# Strand pairing and side-chain recognition on AP complex subunit sigma

The surface that the binder covered on AP complex subunit sigma combined the edge of a β-strand, lined with basic side chains, and a neighboring helical patch rich in aromatic and aliphatic groups. The binder was a 64-residue miniprotein. All structures and changes in binding described here were predicted by computation, and none was measured.

Target sequence: MGIKFLLLVSRQGKIRLTKWFTSDWGIKEKTKIVRDVSQMVLARKAKMCNVLEFKDFKVVYRRYASLFFVVGTDVNENELLTLEVIHRYVEILDKWFMNVCELDIIFNFQQAYTIIGKLIAYNRMFQF

Starting binder sequence: RDFTEEELQEIAEYIYSVIKETGELPDQIEFDPDGTAYIPIGDNIYIFYIDSNGELRLEIVPNN

Computed backbone of the complex, before any changes:
Amino acid sequence: MGIKFLLLVSRQGKIRLTKWFTSDWGIKEKTKIVRDVSQMVLARKAKMCNVLEFKDFKVVYRRYASLFFVVGTDVNENELLTLEVIHRYVEILDKWFMNVCELDIIFNFQQAYTIIGKLIAYNRMFQF
Amino acid sequence: RDFTEEELQEIAEYIYSVIKETGELPDQIEFDPDGTAYIPIGDNIYIFYIDSNGELRLEIVPNN
């Protein structure tokens, strides 16, 4: 699985959780990526497709409740597989939090951190 | 490397005590792949990291 980062962004544009899976980018680049990606995701209309293409990566996202679940991947990654990872992540969080909100992420960041790591490891095990 | 469950528990307990003491919530929570977490609360950023000996450490810097 070629996942590079996870962002959880409120509908108002507040970044609540960022997890980097790659060391490819320095601090200035990470800041720009977070800003540009969140701005573009928030500007998308509901009927637009849930995939954005950037120069160095692809973004796949889903809105659930008060949050956008945003994943950056390798440009060559299958976006349908990425959407399935997001769907599973949201399903698990929904079972824990029931209409997950910003505060649930902050107060339970252990679960938010652990679950995505386990999902990525599980999917790598079954990709071949 | 990812934080262990024990390391995450230590981070969470510390951060919950900070929230309780200050009345402030984290603005955002950021994790790097090398076992570093950045948690800005009020005037401070709480940086948890794994040192060269594999031990969980805390550094507190101003939140500019």

The binder's first strand paired with the target's edge, its I29 and F31 forming backbone hydrogen bonds with target R16, T18 and W20. The binder's first helix lay across target F107, F109, Q110 and Y113. Binder D2, E5, D27 and D32 formed salt bridges with target K19, K118, K14 and K30, respectively.

Each mutant was built from and compared with the reference, the best design up to that point.

## I29->H + E30->T

The strand mutations I29->H + E30->T were predicted to impair binding severely. Binder I29 had rested against target F109, while E30 had contacted target T18 and hydrogen-bonded to W20. The mutant could not be placed reliably on the target. Polar histidine may suit the nonpolar patch poorly, but its effect was not separable from that of threonine.

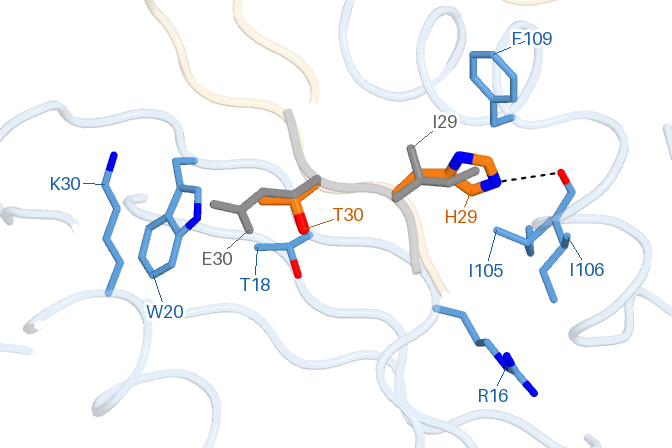
I29->H + E30->T near target T18, W20 and F109, with old side chains in gray, new ones in orange and target residues in blue. Dashes in these pictures mark polar contacts in a single prediction; the text follows the consensus of the predictions, so the two can differ.

## L8->K + Q28->I

Computed binding went down sharply with L8->K + Q28->I. In the reference, binder helix residue L8 lay against target Y113, and loop residue Q28 against target I15 and R16. No dependable binding mode emerged, so a penalty for replacing leucine with a charged group remained conjecture.

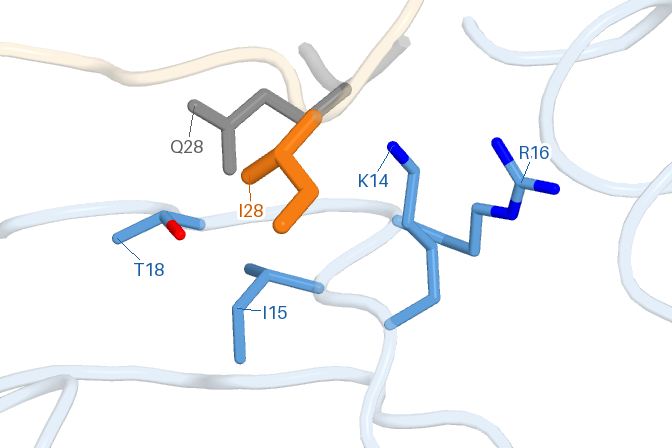
Q28->I, superposed on the reference pose, beside target K14, I15 and R16.

## E5->K + Q28->I

E5->K + Q28->I was disfavored by the calculation. The helix mutation reversed the charge that had paired with target K118, plausibly turning attraction into repulsion. The mutant's placement was uncertain, however, and the isoleucine shared with the preceding mutant could also have contributed.

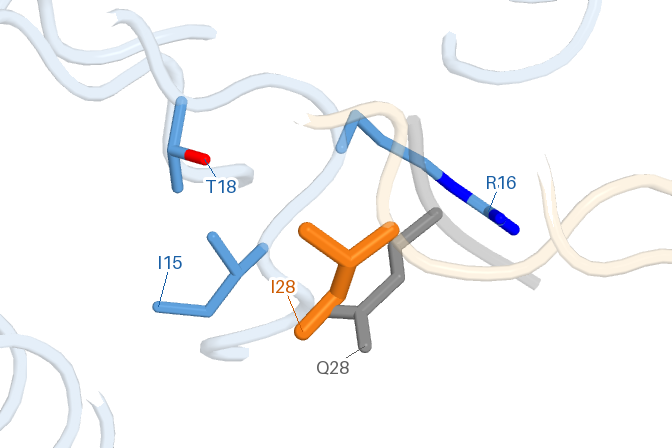
Q28->I beside target I15, R16 and T18.

## Y16->R + I19->E

The helix mutations Y16->R + I19->E were expected to enhance affinity, and this mutant became the reference. Binder Y16 had contacted target F107 and hydrogen-bonded to its backbone, whereas the arginine found no lasting partner. Binder position 19, previously without a stable contact, now just grazed target F107.

Elsewhere, binder I29 and F31 gained contact with target L17, and binder D27 lost its salt bridge to target K14. Closer strand packing may have helped, but the local contacts did not explain the predicted gain.

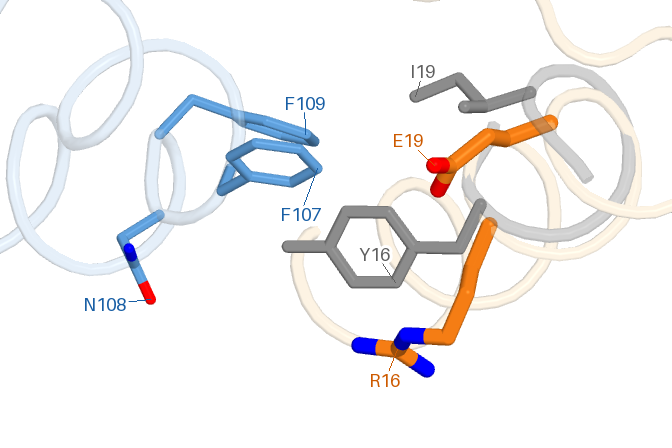
Y16->R + I19->E near target F107, N108 and F109.

## D2->E + F31->G

D2->E + F31->G brought a large predicted loss. In the binder's N-terminal loop, glutamate retained the salt bridge to target K19 but exchanged contacts with target Y113 for packing against I120. Glycine preserved strand pairing while giving up the ring that had met target L17, K19, F109 and Y113. The salt bridges of binder E5 and D32 also disappeared. Backbone pairing apparently could not make up for these losses.

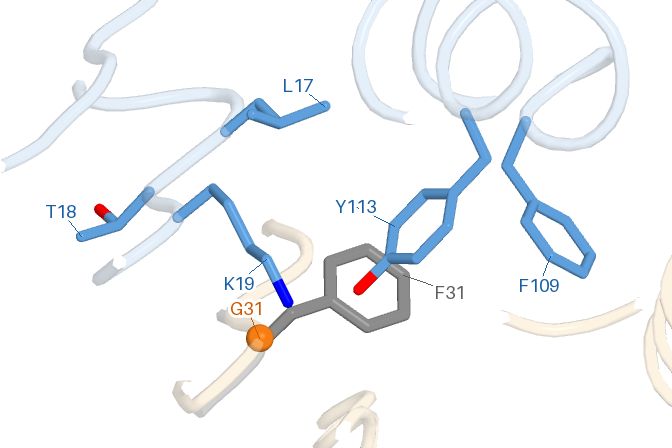
F31->G among target L17, K19, F109 and Y113.

## D27->W + E30->K

D27->W + E30->K was expected to reduce affinity. The loop tryptophan kept the backbone hydrogen bond to target R16 but added no packing. The strand lysine still touched target T18 but lost glutamate's hydrogen bond and packing with W20, and binder I29 and F31 parted from target L17. Lysine's charged side chain cannot accept a hydrogen bond from an indole, which may explain part of the result.

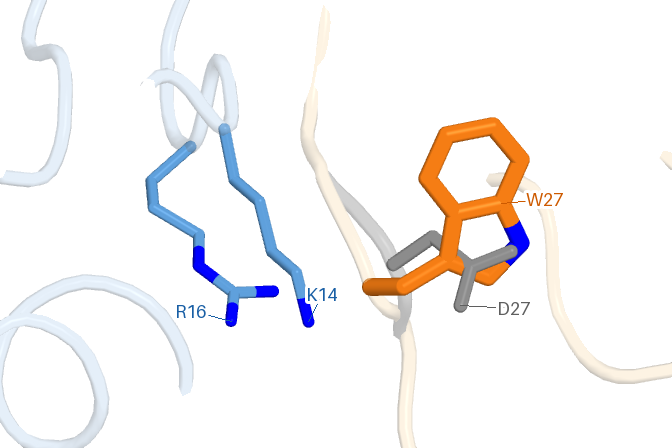
D27->W beside target K14 and R16.

## D2->V + E30->S

The calculation strongly disfavored D2->V + E30->S. Valine surrendered the salt bridge to target K19 and the hydrogen bond to Y113, and serine scarcely reached target T18 and W20. Binder D27 recovered its salt bridge to target K14, seemingly too little to offset the removal of well-placed carboxylates.

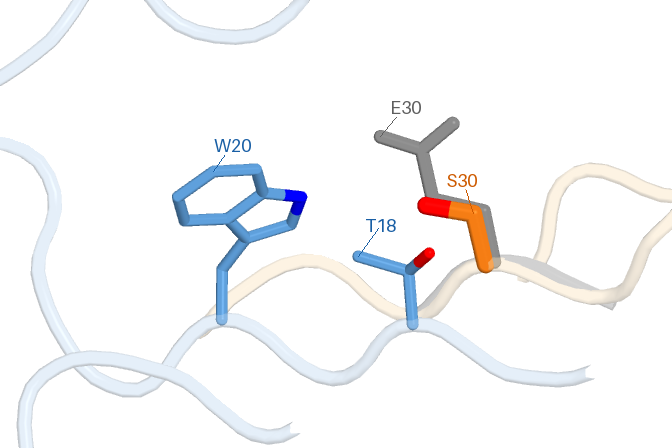
E30->S opposite target T18 and W20.

## Q9->R + I29->R

With Q9->R + I29->R, computed binding fell steeply. Binder Q9 had hydrogen-bonded from the helix to target Q110, and binder I29 had nestled against target L17 and F109. The mutant's geometry was too uncertain to interpret, although burying arginine among those nonpolar groups would probably be costly.

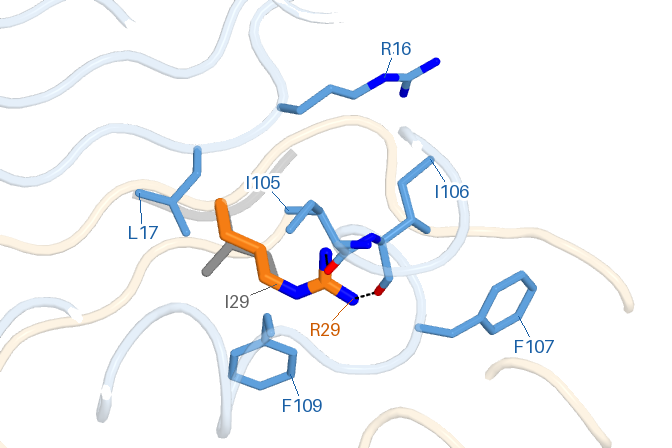
I29->R near target L17, I106 and F109.

## L8->R + Q28->T

L8->R + Q28->T was predicted to impair binding. Arginine kept leucine's contacts with target Q110 and Y113 and also reached F109. Threonine stayed against target R16 and replaced packing on target I15 with a hydrogen bond to its backbone. The cost may have arisen elsewhere: although binder D27 regained its salt bridge, binder E5 and D32 lost theirs, and binder A12 left target F109.

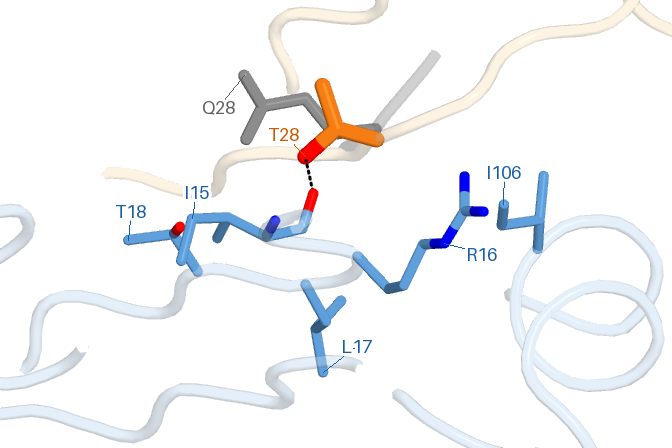
Q28->T beside target I15 and R16.

## Q9->H + I29->R

Q9->H + I29->R was expected to reduce affinity greatly. With no trustworthy complex, the fate of the former contacts with target Q110, L17 and F109 was unknown. Arginine at binder position 29 had now accompanied a large predicted loss with different residues at position 9, making it the likelier cause, though it was not tested alone.

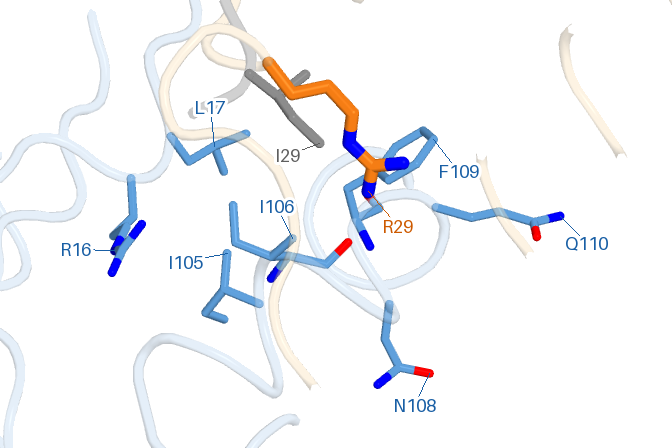
I29->R, superposed on the reference pose, near target L17, I106 and F109.

## A12->R + L25->W

Computed binding went up with A12->R + L25->W, and both mutations were carried into the new reference. On the binder helix, alanine had simply touched target F109. Arginine extended along target Q110, hydrogen-bonding to it and to the backbone of F107. In the binder loop, tryptophan kept leucine's contact with target F107 and added both packing against I106 and a hydrogen bond to its backbone.

Binder D27 and Q28 also engaged target K14, while binder P26, I29 and F31 lost contact with target I106, L17 and F109, respectively. Both new side chains combine reach with hydrogen-bond donors, which plausibly suited the target's accessible carbonyls, but neither could be credited alone.

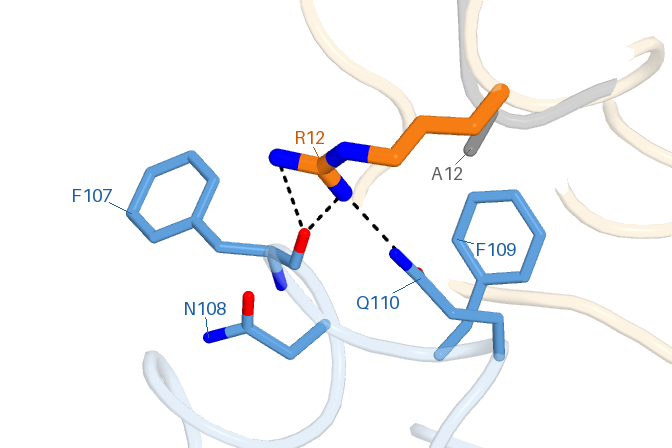
A12->R beside target F107, F109 and Q110.

## R12->K + F31->S

A large predicted loss followed R12->K + F31->S. Lysine touched target F107 and hydrogen-bonded to N108, abandoning arginine's hydrogen bonds. Serine maintained strand pairing and contact with target Y113, and hydrogen-bonded to K19 instead of packing against it. Binder D2 lost its hold on both of those residues. The new polar contacts were apparently poor substitutes for the original arrangement.

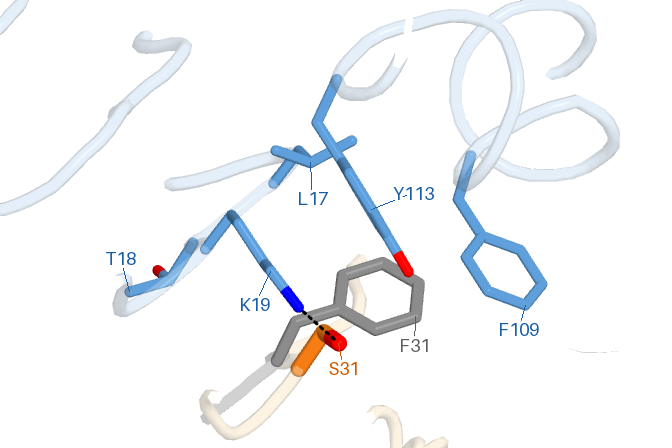
F31->S near target T18, K19 and Y113.

## F3->T + I29->M

F3->T + I29->M was heavily disfavored by the calculation. Binder F3 had held target Y113 through packing and a backbone hydrogen bond, whereas threonine in this loop only brushed it. Methionine kept strand pairing and contact with target F109 but lost I106. Binder E5 also lost its salt bridge, and binder R12 its hydrogen bond to target Q110. The missing ring, the loss of isoleucine's branched shape, or both could have been responsible.

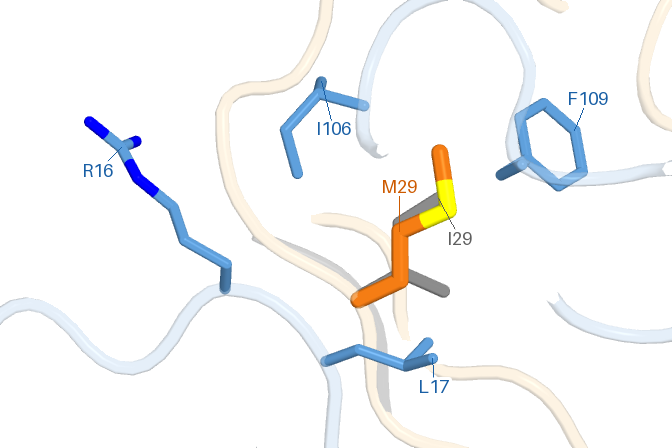
I29->M near target I106 and F109.

## D27->P + F31->I

Computed binding dropped markedly for D27->P + F31->I. Proline, which has neither a charge nor an amide hydrogen, forfeited the salt bridge to target K14 and the backbone hydrogen bond to target R16. Isoleucine retained strand pairing and contact with target K19 but no longer reached Y113. The binder shifted, and its D2, F3 and E5 lost contacts too, suggesting that the disturbance spread across the interface.

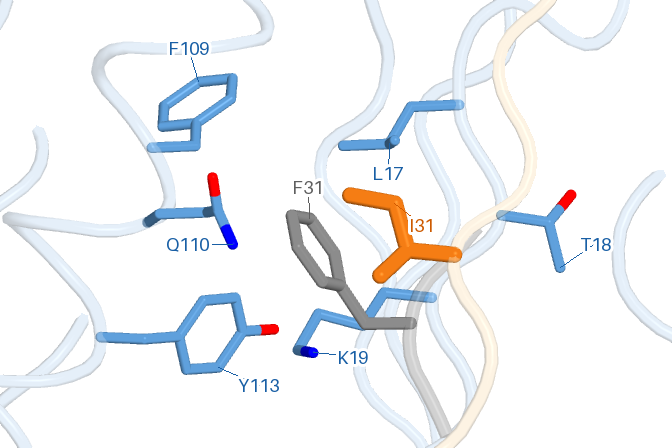
F31->I near target K19, F109 and Y113.

## D2->M + I29->Q

D2->M + I29->Q was predicted to impair binding greatly. The mutations removed the carboxylate that had engaged target K19 and Y113 and put a polar amide where isoleucine had met target I106 and F109. Either could have been harmful, and the calculation offered no reliable arrangement to distinguish them.

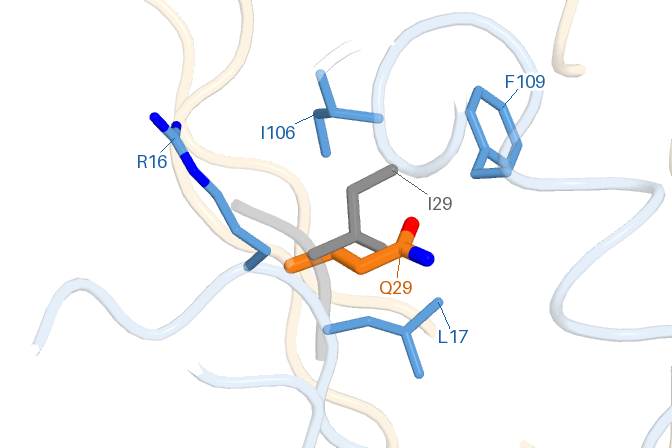
I29->Q, superposed on the reference pose, near target I106 and F109.

## Q28->E + G35->D

The loop mutations Q28->E + G35->D produced a large predicted loss. Glutamate remained against target R16 but lost glutamine's hydrogen bond to K14. Aspartate, replacing a glycine with no stable contact, grazed target Y113, which lost its hydrogen bond with binder D2. These modest changes did not readily explain the size of the effect, although the loop may have needed glycine's conformational freedom.

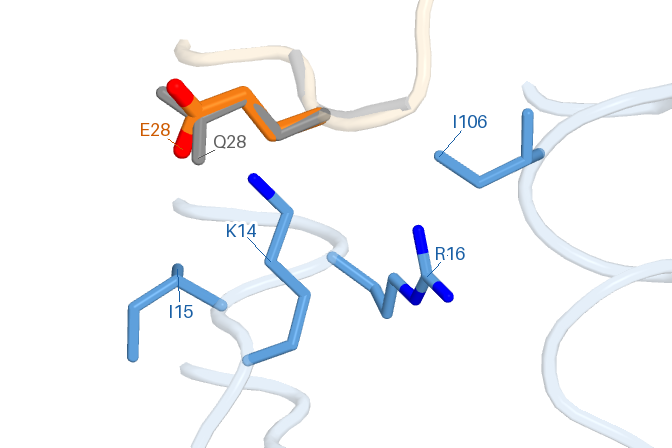
Q28->E beside target K14, I15 and R16.

## P26->D + I29->A

P26->D + I29->A was expected to reduce affinity substantially. The binder loop lost proline's marginal contact with target I106. Alanine preserved strand pairing but fell short of target I106 and F109. Although binder F31 regained target F109, binder R12 and W25 lost their hydrogen bonds. An underfilled interface or a more flexible loop may have unsettled these neighbors.

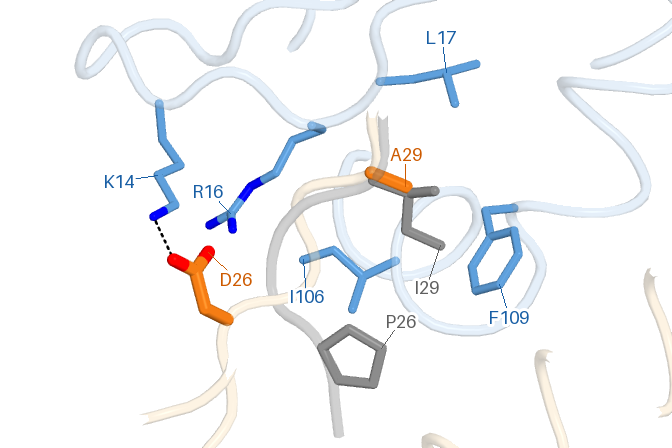
P26->D + I29->A near target R16, I106 and F109.

## D2->E + P33->A

D2->E + P33->A was predicted to improve binding and became the reference. Glutamate kept the salt bridge to target K19 and the hydrogen bond to Y113, though it no longer packed against that ring. Alanine, just beyond the binder strand, stayed against target F21 and T22 and exchanged proline's packing on W20 for a backbone hydrogen bond.

Replacing proline frees an amide hydrogen, which probably extended the strand pairing, although the mutations were not tested separately. The result also suggested that glycine had been the main liability in D2->E + F31->G.

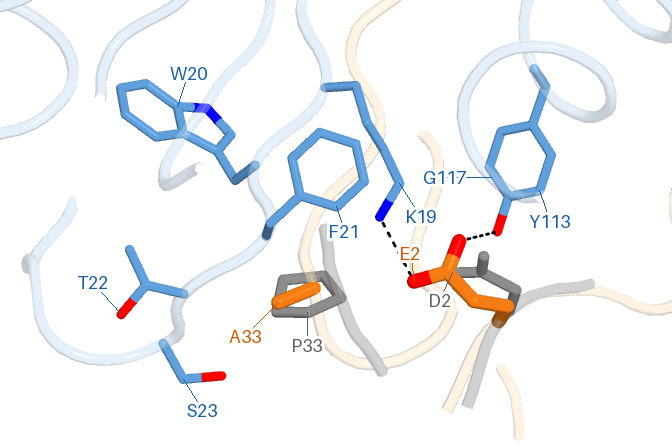
D2->E + P33->A with target K19, W20, F21, T22 and Y113.

## The resulting binder

The best design combined D2->E + A12->R + Y16->R + I19->E + L25->W + P33->A. Its computed binding was far better than that of the starting binder, and its interface was predicted with confidence.

Final binder sequence: REFTEEELQEIREYIRSVEKETGEWPDQIEFDADGTAYIPIGDNIYIFYIDSNGELRLEIVPNN

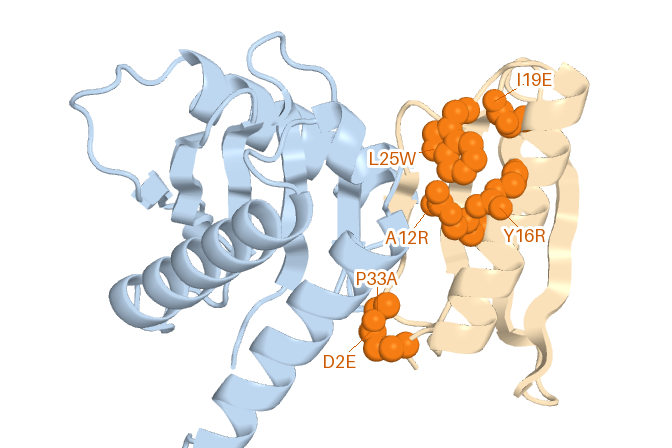
The final complex, with the target in pale blue, the binder in pale orange and side chains that differ from the start as orange spheres.

## What the target asks of a binder

The predictions favored a binder strand paired with target R16, T18 and W20, carrying a branched hydrophobe at position 29 against target I106 and F109 and an aromatic ring at position 31 against target K19 and Y113. Every mutant that replaced binder I29 or F31 showed a large predicted loss, even when backbone pairing survived, though each carried a second mutation. The favored strand also offered target W20 a glutamate from binder position 30 and a free backbone amide from position 33.

Around this core, the calculation favored long hydrogen-bond donors, binder R12 and W25, directed toward the backbone of target F107 and I106. The best design held acidic residues at binder positions 2, 5, 27 and 32 opposite target lysines, nonpolar F3 and L8 against target Y113, and neutral Q28 beside target K14. Binder R16 and E19 were favored as a pair without an evident role in the interface.

The predictions argued against polar, charged or undersized residues at binder positions 29 and 31, against removing established carboxylates, and against assuming that extra negative charge would help simply because the target's edge is basic.